Reading a minibinder's interface with a bacterial ABM domain-containing protein

The target, a bacterial ABM domain-containing protein: MLIVTGYMHIDPADLAEFLGALQVLAVATRQRAGNVSYDVAVTDPAAGRLLISERWSDQSALSAHLEAPDTQAFVARWQGRMEGDIRKYDAFNERDLIKR

The starting design, an 88-residue minibinder: SKKEDILLLLAEVMTIVKSPKDREEAFKLLAQIYSKKEIEKAIDEIEEELAVKGFQKILGISEEKARELFIEMMSDEGFLKLLEKALR

Computed backbone of the complex, before any changes:
Amino acid sequence: MLIVTGYMHIDPADLAEFLGALQVLAVATRQRAGNVSYDVAVTDPAAGRLLISERWSDQSALSAHLEAPDTQAFVARWQGRMEGDIRKYDAFNERDLIKR
Amino acid sequence: SKKEDILLLLAEVMTIVKSPKDREEAFKLLAQIYSKKEIEKAIDEIEEELAVKGFQKILGISEEKARELFIEMMSDEGFLKLLEKALR
């Protein structure tokens, strides 16, 4: 499993436009083969700060998503207008946090 | 403009979100960002030439492609009915 998580910053004046475009992409992405979850949350509206959290079954699924036309269009539209610190992690031994 | 941003987002839902259930989810999320009233106003006050210019500028497509996208979006009765339902 891959976990992709981190933060994005955008000009607060663009936040509504950016969040709208990203939520539409998120709805489409959750239907994509190998996506386990795809979630976005505004953490600080005044700073234009958002959290993103994604889980993917494998690298092949993540790569297909990153190469998809809708993902590429989103990246091209917002290139130079957003800054991201998003990391990818290999995850093993999934288990409940508290119970067994 | 806000109106152009809303229309672009609706066009994106039409092009990348296919199932009626997922489109309804997308519309509800957009309504949390722009309010129901703002979305309804954008649809009611839509001007083809303004939308076409916005699509050209933001999507980087030809006027012909932008006009085709606008016509498809506004002529799809099922899509527009689902939007109205989701905004209720």

The site centres on a helical stretch of the target. Its small and nonpolar residues, including A16, G20, A21, V24 and V27, are bordered by polar ones: E17, Q23, R30, Q31 and, from farther along the chain, D70 and R77. The binder meets this surface mainly with its first two helices.

Each round mutates the parent, the best binder so far. All structures and binding effects here are computed, and none is measured.

Binder A26, in helix 2, rests against target V27, and I58, in helix 4, against target R77. Say we introduce A26W and I58Y: gain, loss, or no real change in binding? A large predicted loss. The binder no longer has a reliable placement on the target. Two bulky rings may crowd the interface, though either alone could be responsible.

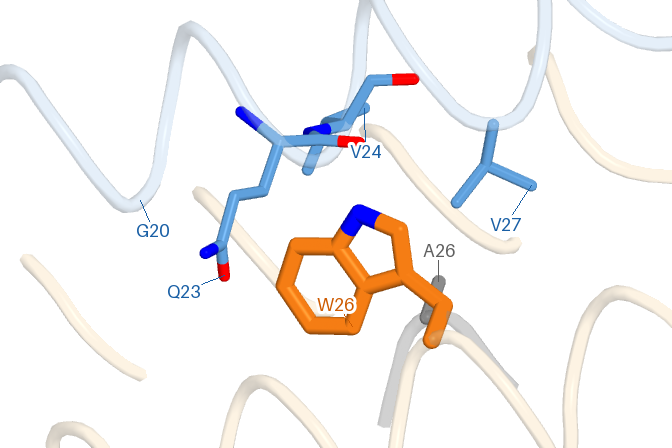
A26W is shown with target G20, Q23, V24 and V27, with the old side chain gray, the new one orange and target residues blue. These views use one predicted model apiece and draw its polar contacts as dashes; some don't hold up in repeat predictions, and the text doesn't count them.

Binder Y34, in the loop after helix 2, touches target A16. Does Y34R strengthen, weaken or preserve binding? It weakens it greatly, by this estimate. No convincing complex forms, perhaps because flexible, charged arginine covers alanine's methyl group less well than a flat ring does.

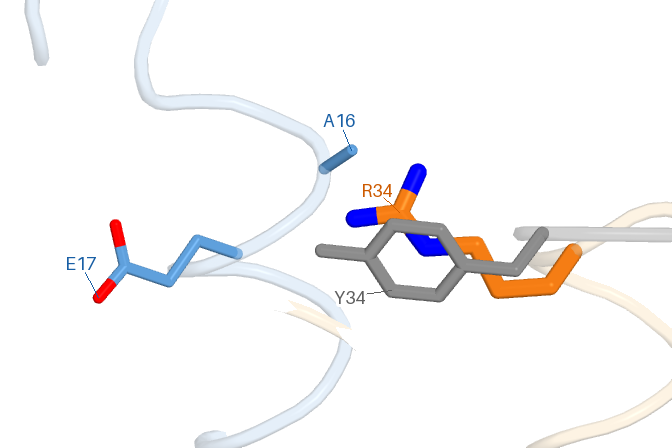
Y34R is overlaid on the parent's pose beside target A16 and E17.

Binder E25, in helix 2, lies against target V27 and forms a salt bridge with target R30. With E25I, does the binder hold on any differently? Yes, it is predicted to lose much of its hold. Its position becomes uncertain. Isoleucine could still touch valine but cannot pair with arginine, which suggests that the charge matters.

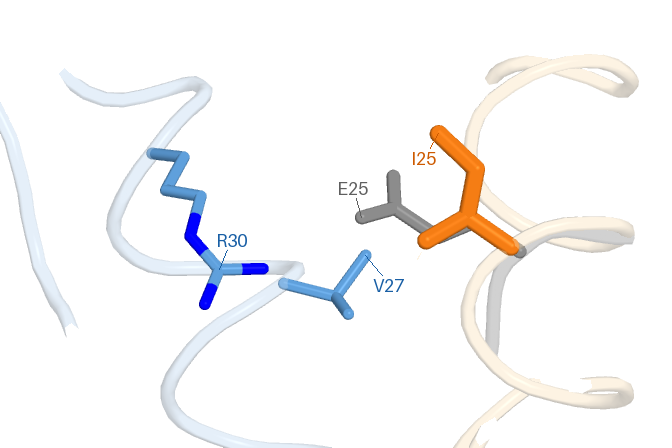
E25I appears with target V27 and R30.

Binder E12, in helix 1, makes a salt bridge with target R77. Weaker or stronger: the binder with E12K? Much weaker, as modelled. No dependable binding arrangement emerges. Lysine reverses the charge, probably turning attraction to the arginine into repulsion.

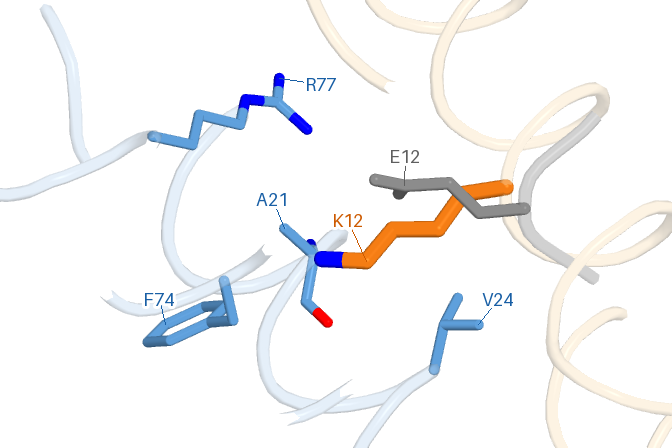
E12K is set on the parent's pose near target A21, V24, F74 and R77.

Binder L30, in helix 2, fits against target G20 and V24. Should we expect L30Y to boost binding? No, expect a steep decline. The variant cannot be placed with confidence. Glycine's lack of a side chain leaves a shallow hollow, which may accommodate leucine but not a longer, rigid tyrosine.

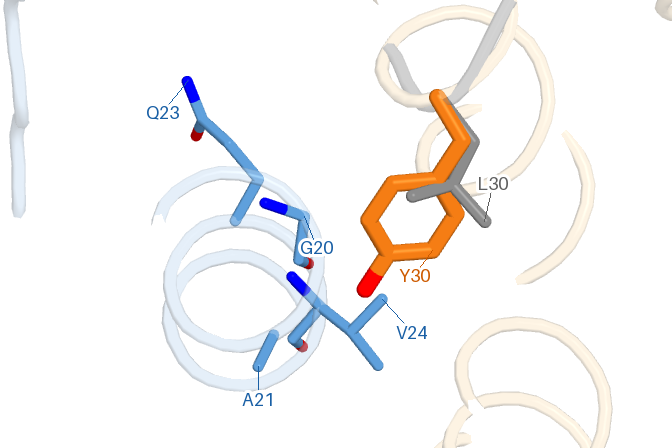
L30Y is overlaid on the parent's pose by target G20, A21, Q23 and V24.

Binder I16, in helix 1, contacts target V24, A28 and D70, while E45, in helix 3, has no lasting contact. Say we make I16N and E45D: gain, loss, or no real change? A heavy computed loss, with no trustworthy complex. Putting a polar amide against valine and alanine is the likelier cause, although the two mutations are not separated.

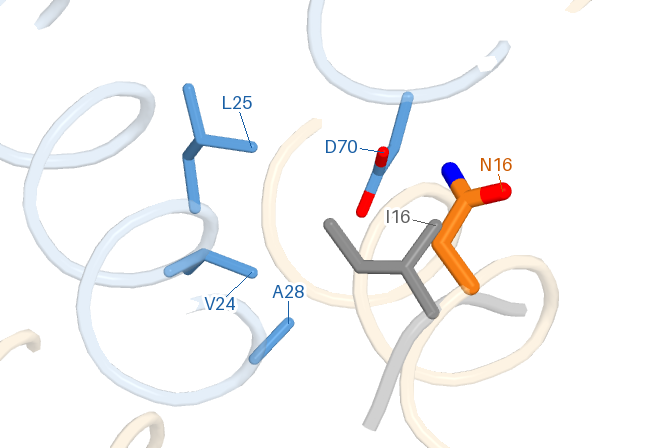
I16N sits on the parent's pose among target V24, L25, A28 and D70.

Return to the binder's loop residue Y34, which leans on target A16. What is the best estimate for Y34D: binding strengthened, weakened or preserved? Sharply weakened, by this prediction. The binding geometry is unresolved. Since both charges fare badly here, the likely problem is losing a large neutral side chain.

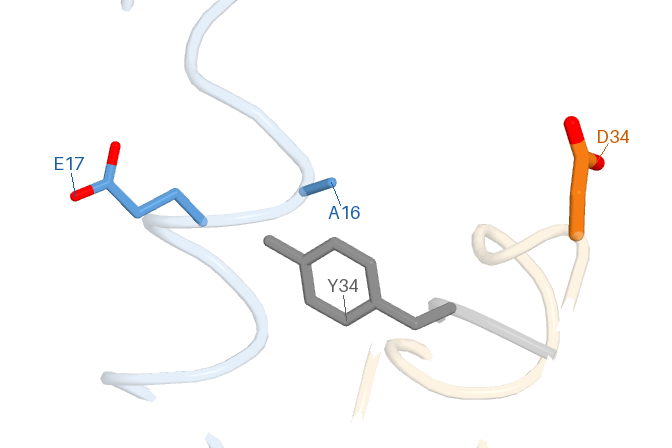
Y34D is drawn on the parent's pose with target A16 and E17.

If we swap in L30H, replacing the helix 2 leucine over target G20 and V24, does the binder's hold change? Yes, its modelled hold is far poorer. It finds no clear seat. Histidine is smaller than tyrosine, so bulk may not be the whole story: both bring a flat ring with polar atoms to a nonpolar patch.

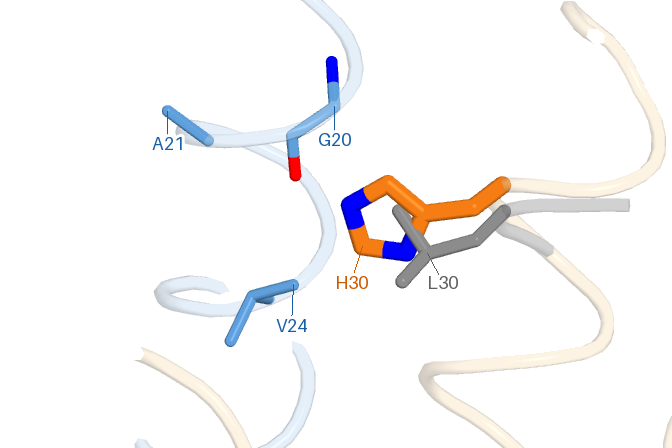
L30H is laid onto the parent's pose near target G20, A21 and V24.

Binder I58 reaches target R77 from helix 4. Weaker or stronger: the binder with I58T? Stronger, as predicted, and this variant becomes the parent. Threonine still lies against target R77, so the contacts alone do not explain the gain. A smaller, more polar side chain may be easier to fit beside a charged arginine.

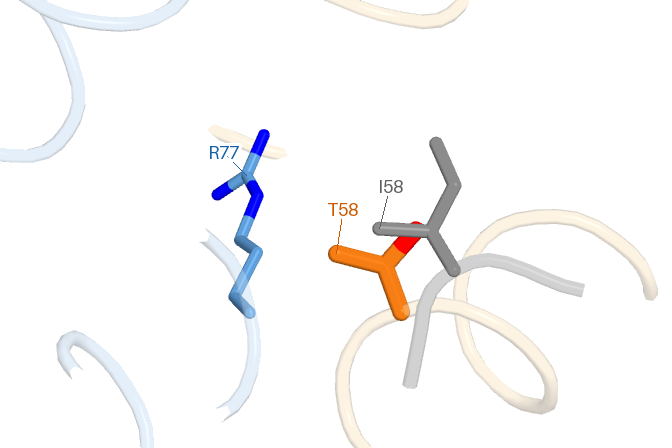
I58T is shown next to target R77.

Binder V17, in the loop after helix 1, and E25, in helix 2, both touch target V27, and the glutamate also pairs with target R30. Should we expect V17M with E25F to boost binding? No, expect a large decline. No reliable complex remains. Phenylalanine removes the charge, as E25I does, but the longer methionine may also interfere.

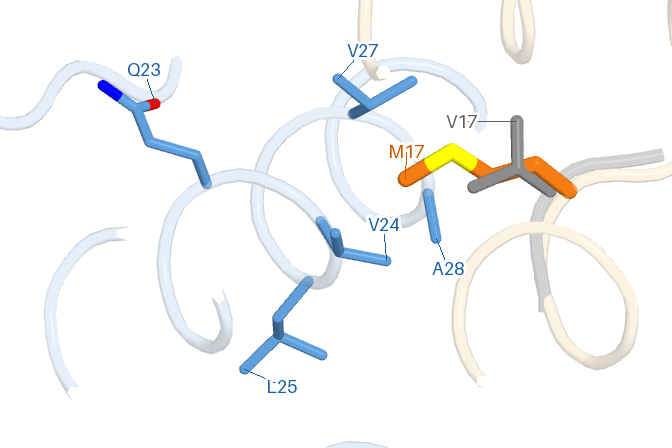
V17M is overlaid on the parent's pose with target Q23, V24, L25, V27 and A28.

Binder E12 pairs with target R77, and binder Y34 covers target A16. Say we combine E12V and Y34F: gain, loss, or no real change? A large loss is predicted, and the binder's placement is in doubt. Valine cannot make the salt bridge, while phenylalanine keeps the ring but drops the hydroxyl. Either could matter.

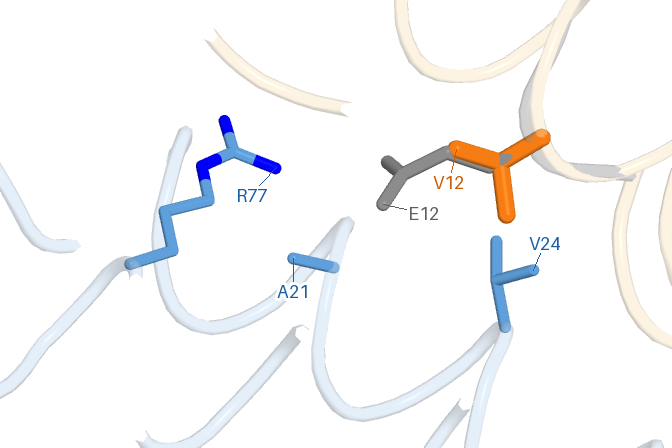
E12V is set on the parent's pose beside target A21, V24 and R77.

Binder D22, in helix 2, touches and hydrogen-bonds to target Q31, while binder Y34 meets target A16. Do D22V and Y34I strengthen, weaken or preserve binding? They weaken it severely, by this estimate. New contacts cannot be read reliably. The missing hydrogen bond, the missing ring or both may be responsible.

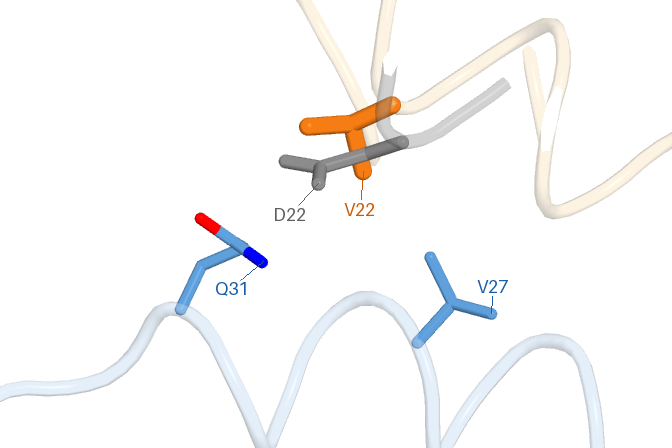
D22V appears beside target V27 and Q31.

Binder L8, in helix 1, only grazes target R77, while binder T58 rests against it. With L8D and T58I, does the binder hold on any differently? Yes, its predicted hold drops steeply, leaving no settled arrangement. T58I undoes the earlier gain, and aspartate, a poor helix former, may add a cost of its own.

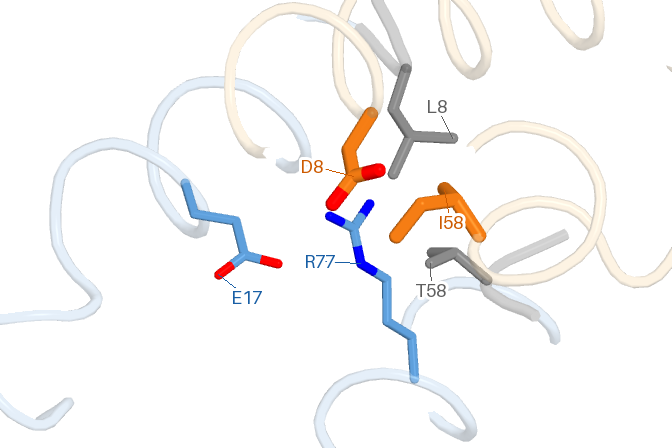
T58I and L8D are drawn on the parent's pose with target E17 and R77.

Binder L9, in helix 1, covers target G20 and A21. Weaker or stronger: the binder with L9V? Far weaker in the prediction, which yields no credible complex. Such small target residues leave the binder to fill the space, and valine probably falls short. Its branching near the backbone also suits a helix less well.

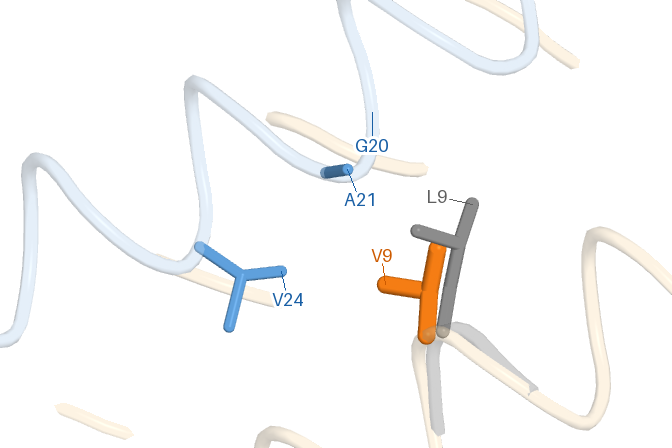
L9V is laid onto the parent's pose by target G20, A21 and V24.

Binder E12 bridges to target R77, and binder L30 sits over target G20 and V24. Should we expect a boost from E12A with L30R? No, expect a major decline. The binder has no definite position. The pair removes a salt bridge and puts a charge on a nonpolar patch, and either might suffice.

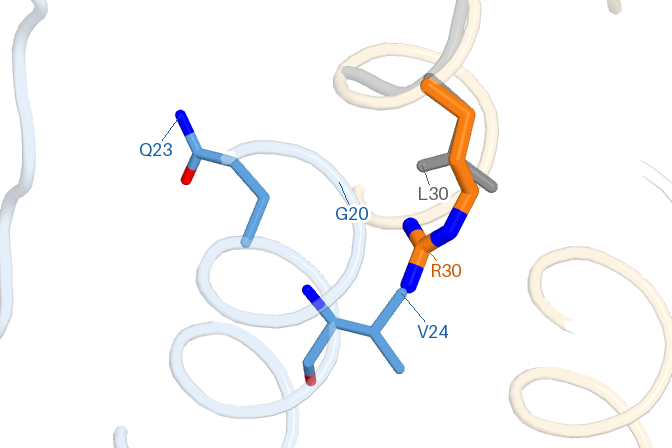
L30R is overlaid on the parent's pose near target G20, Q23 and V24.

Binder E12 and E25 pair with target R77 and R30, respectively. Say we introduce E12I and E25K: gain, loss, or no real change? A large computed loss, without a dependable bound structure. Neither salt bridge can form, and lysine may also repel target R30. This agrees with the single mutations at these positions.

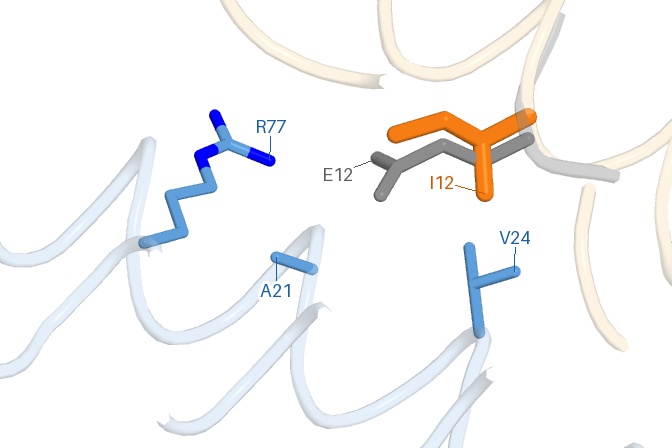
E12I sits on the parent's pose with target A21, V24 and R77.

Consider again binder L9, lying across target G20 and A21. Does L9A strengthen, weaken or preserve binding? It weakens it greatly, by this estimate. No clear interface emerges. Alanine favors helices, so lost reach explains both L9A and L9V better than helix stability does.

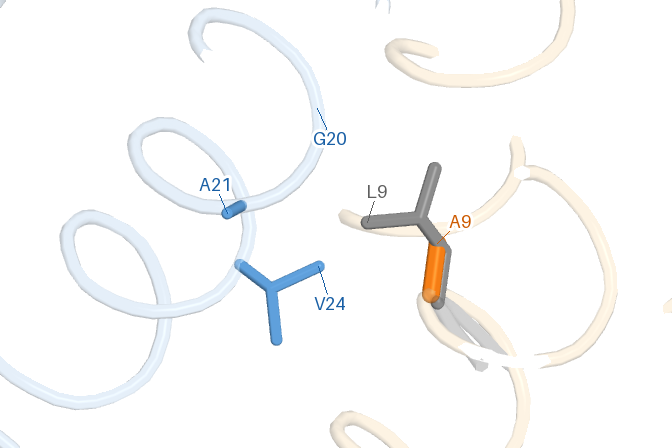
L9A is set on the parent's pose beside target G20, A21 and V24.

Binder L8 brushes target R77 from helix 1, and T58 presses against it from helix 4. If we swap in L8V and T58A, does the binder hold on any differently? Yes, it is predicted to hold on better, and both mutations pass into the new parent. V8 and A58 each make only glancing contact with target R77. Smaller neighbours may leave that arginine freer to pair with binder E12, but neither mutation can be credited alone.

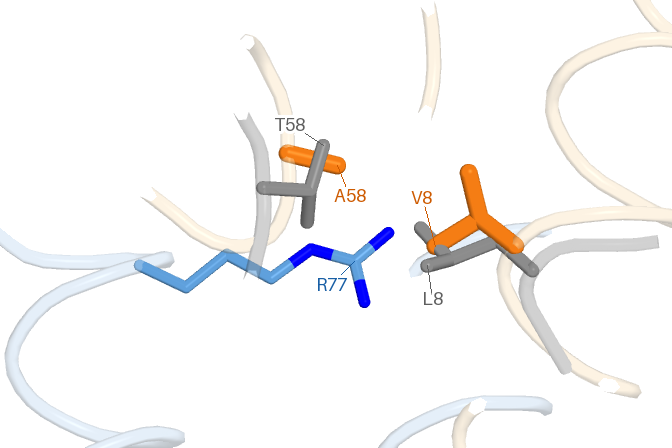
T58A and L8V are shown with target R77.

Binder D5, in helix 1, touches the like-charged target E17, and A26, in helix 2, now only skims target V27. Weaker or stronger: the binder with D5P and A26L? Much weaker, as computed, so the parent stays. No reliable placement is found. Any relief of repulsion may be outweighed by proline disturbing the helix or leucine crowding the interface.

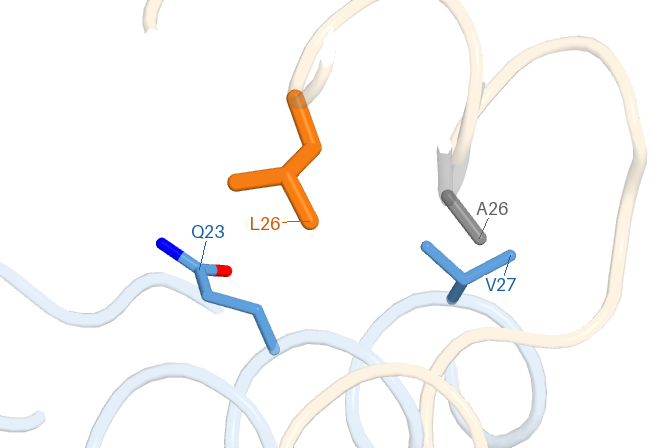
A26L is drawn on the parent's pose near target Q23 and V27.

The best design carries L8V and I58A relative to the start and is predicted to be far better, with a confidently modelled interface. Its sequence: SKKEDILVLLAEVMTIVKSPKDREEAFKLLAQIYSKKEIEKAIDEIEEELAVKGFQKALGISEEKARELFIEMMSDEGFLKLLEKALR

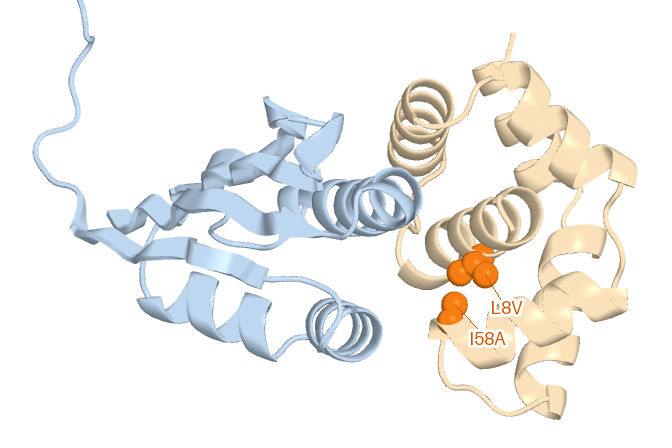
The whole final complex shows the target in pale blue, the binder in pale orange and the side chains changed by L8V and I58A as orange spheres.

Against this target, the predictions favor a closely fitted nonpolar centre. Leucines at binder positions 9 and 30 cover target G20 and its neighbours, and shortening the first or giving the second a polar ring is costly. Binder V13 and I16 meet target V24, V17 and D22 meet target V27, L29 meets target Q23, and I33 meets target A16 and L19, though none of these is varied alone. Tyrosine is preferred to either charge at binder position 34, where in the final complex it covers target A16 and hydrogen-bonds to the backbone of target E17.

Around that centre, the predictions favor glutamates at binder positions 12 and 25, paired with target R77 and R30, and a small residue at position 58. Valine is accepted at position 8, and alanine is the cautious choice at 26, where larger residues appear only in paired mutations. The changes to avoid are those that remove either salt bridge, put charge on the nonpolar surface or alter the fit of the two central leucines.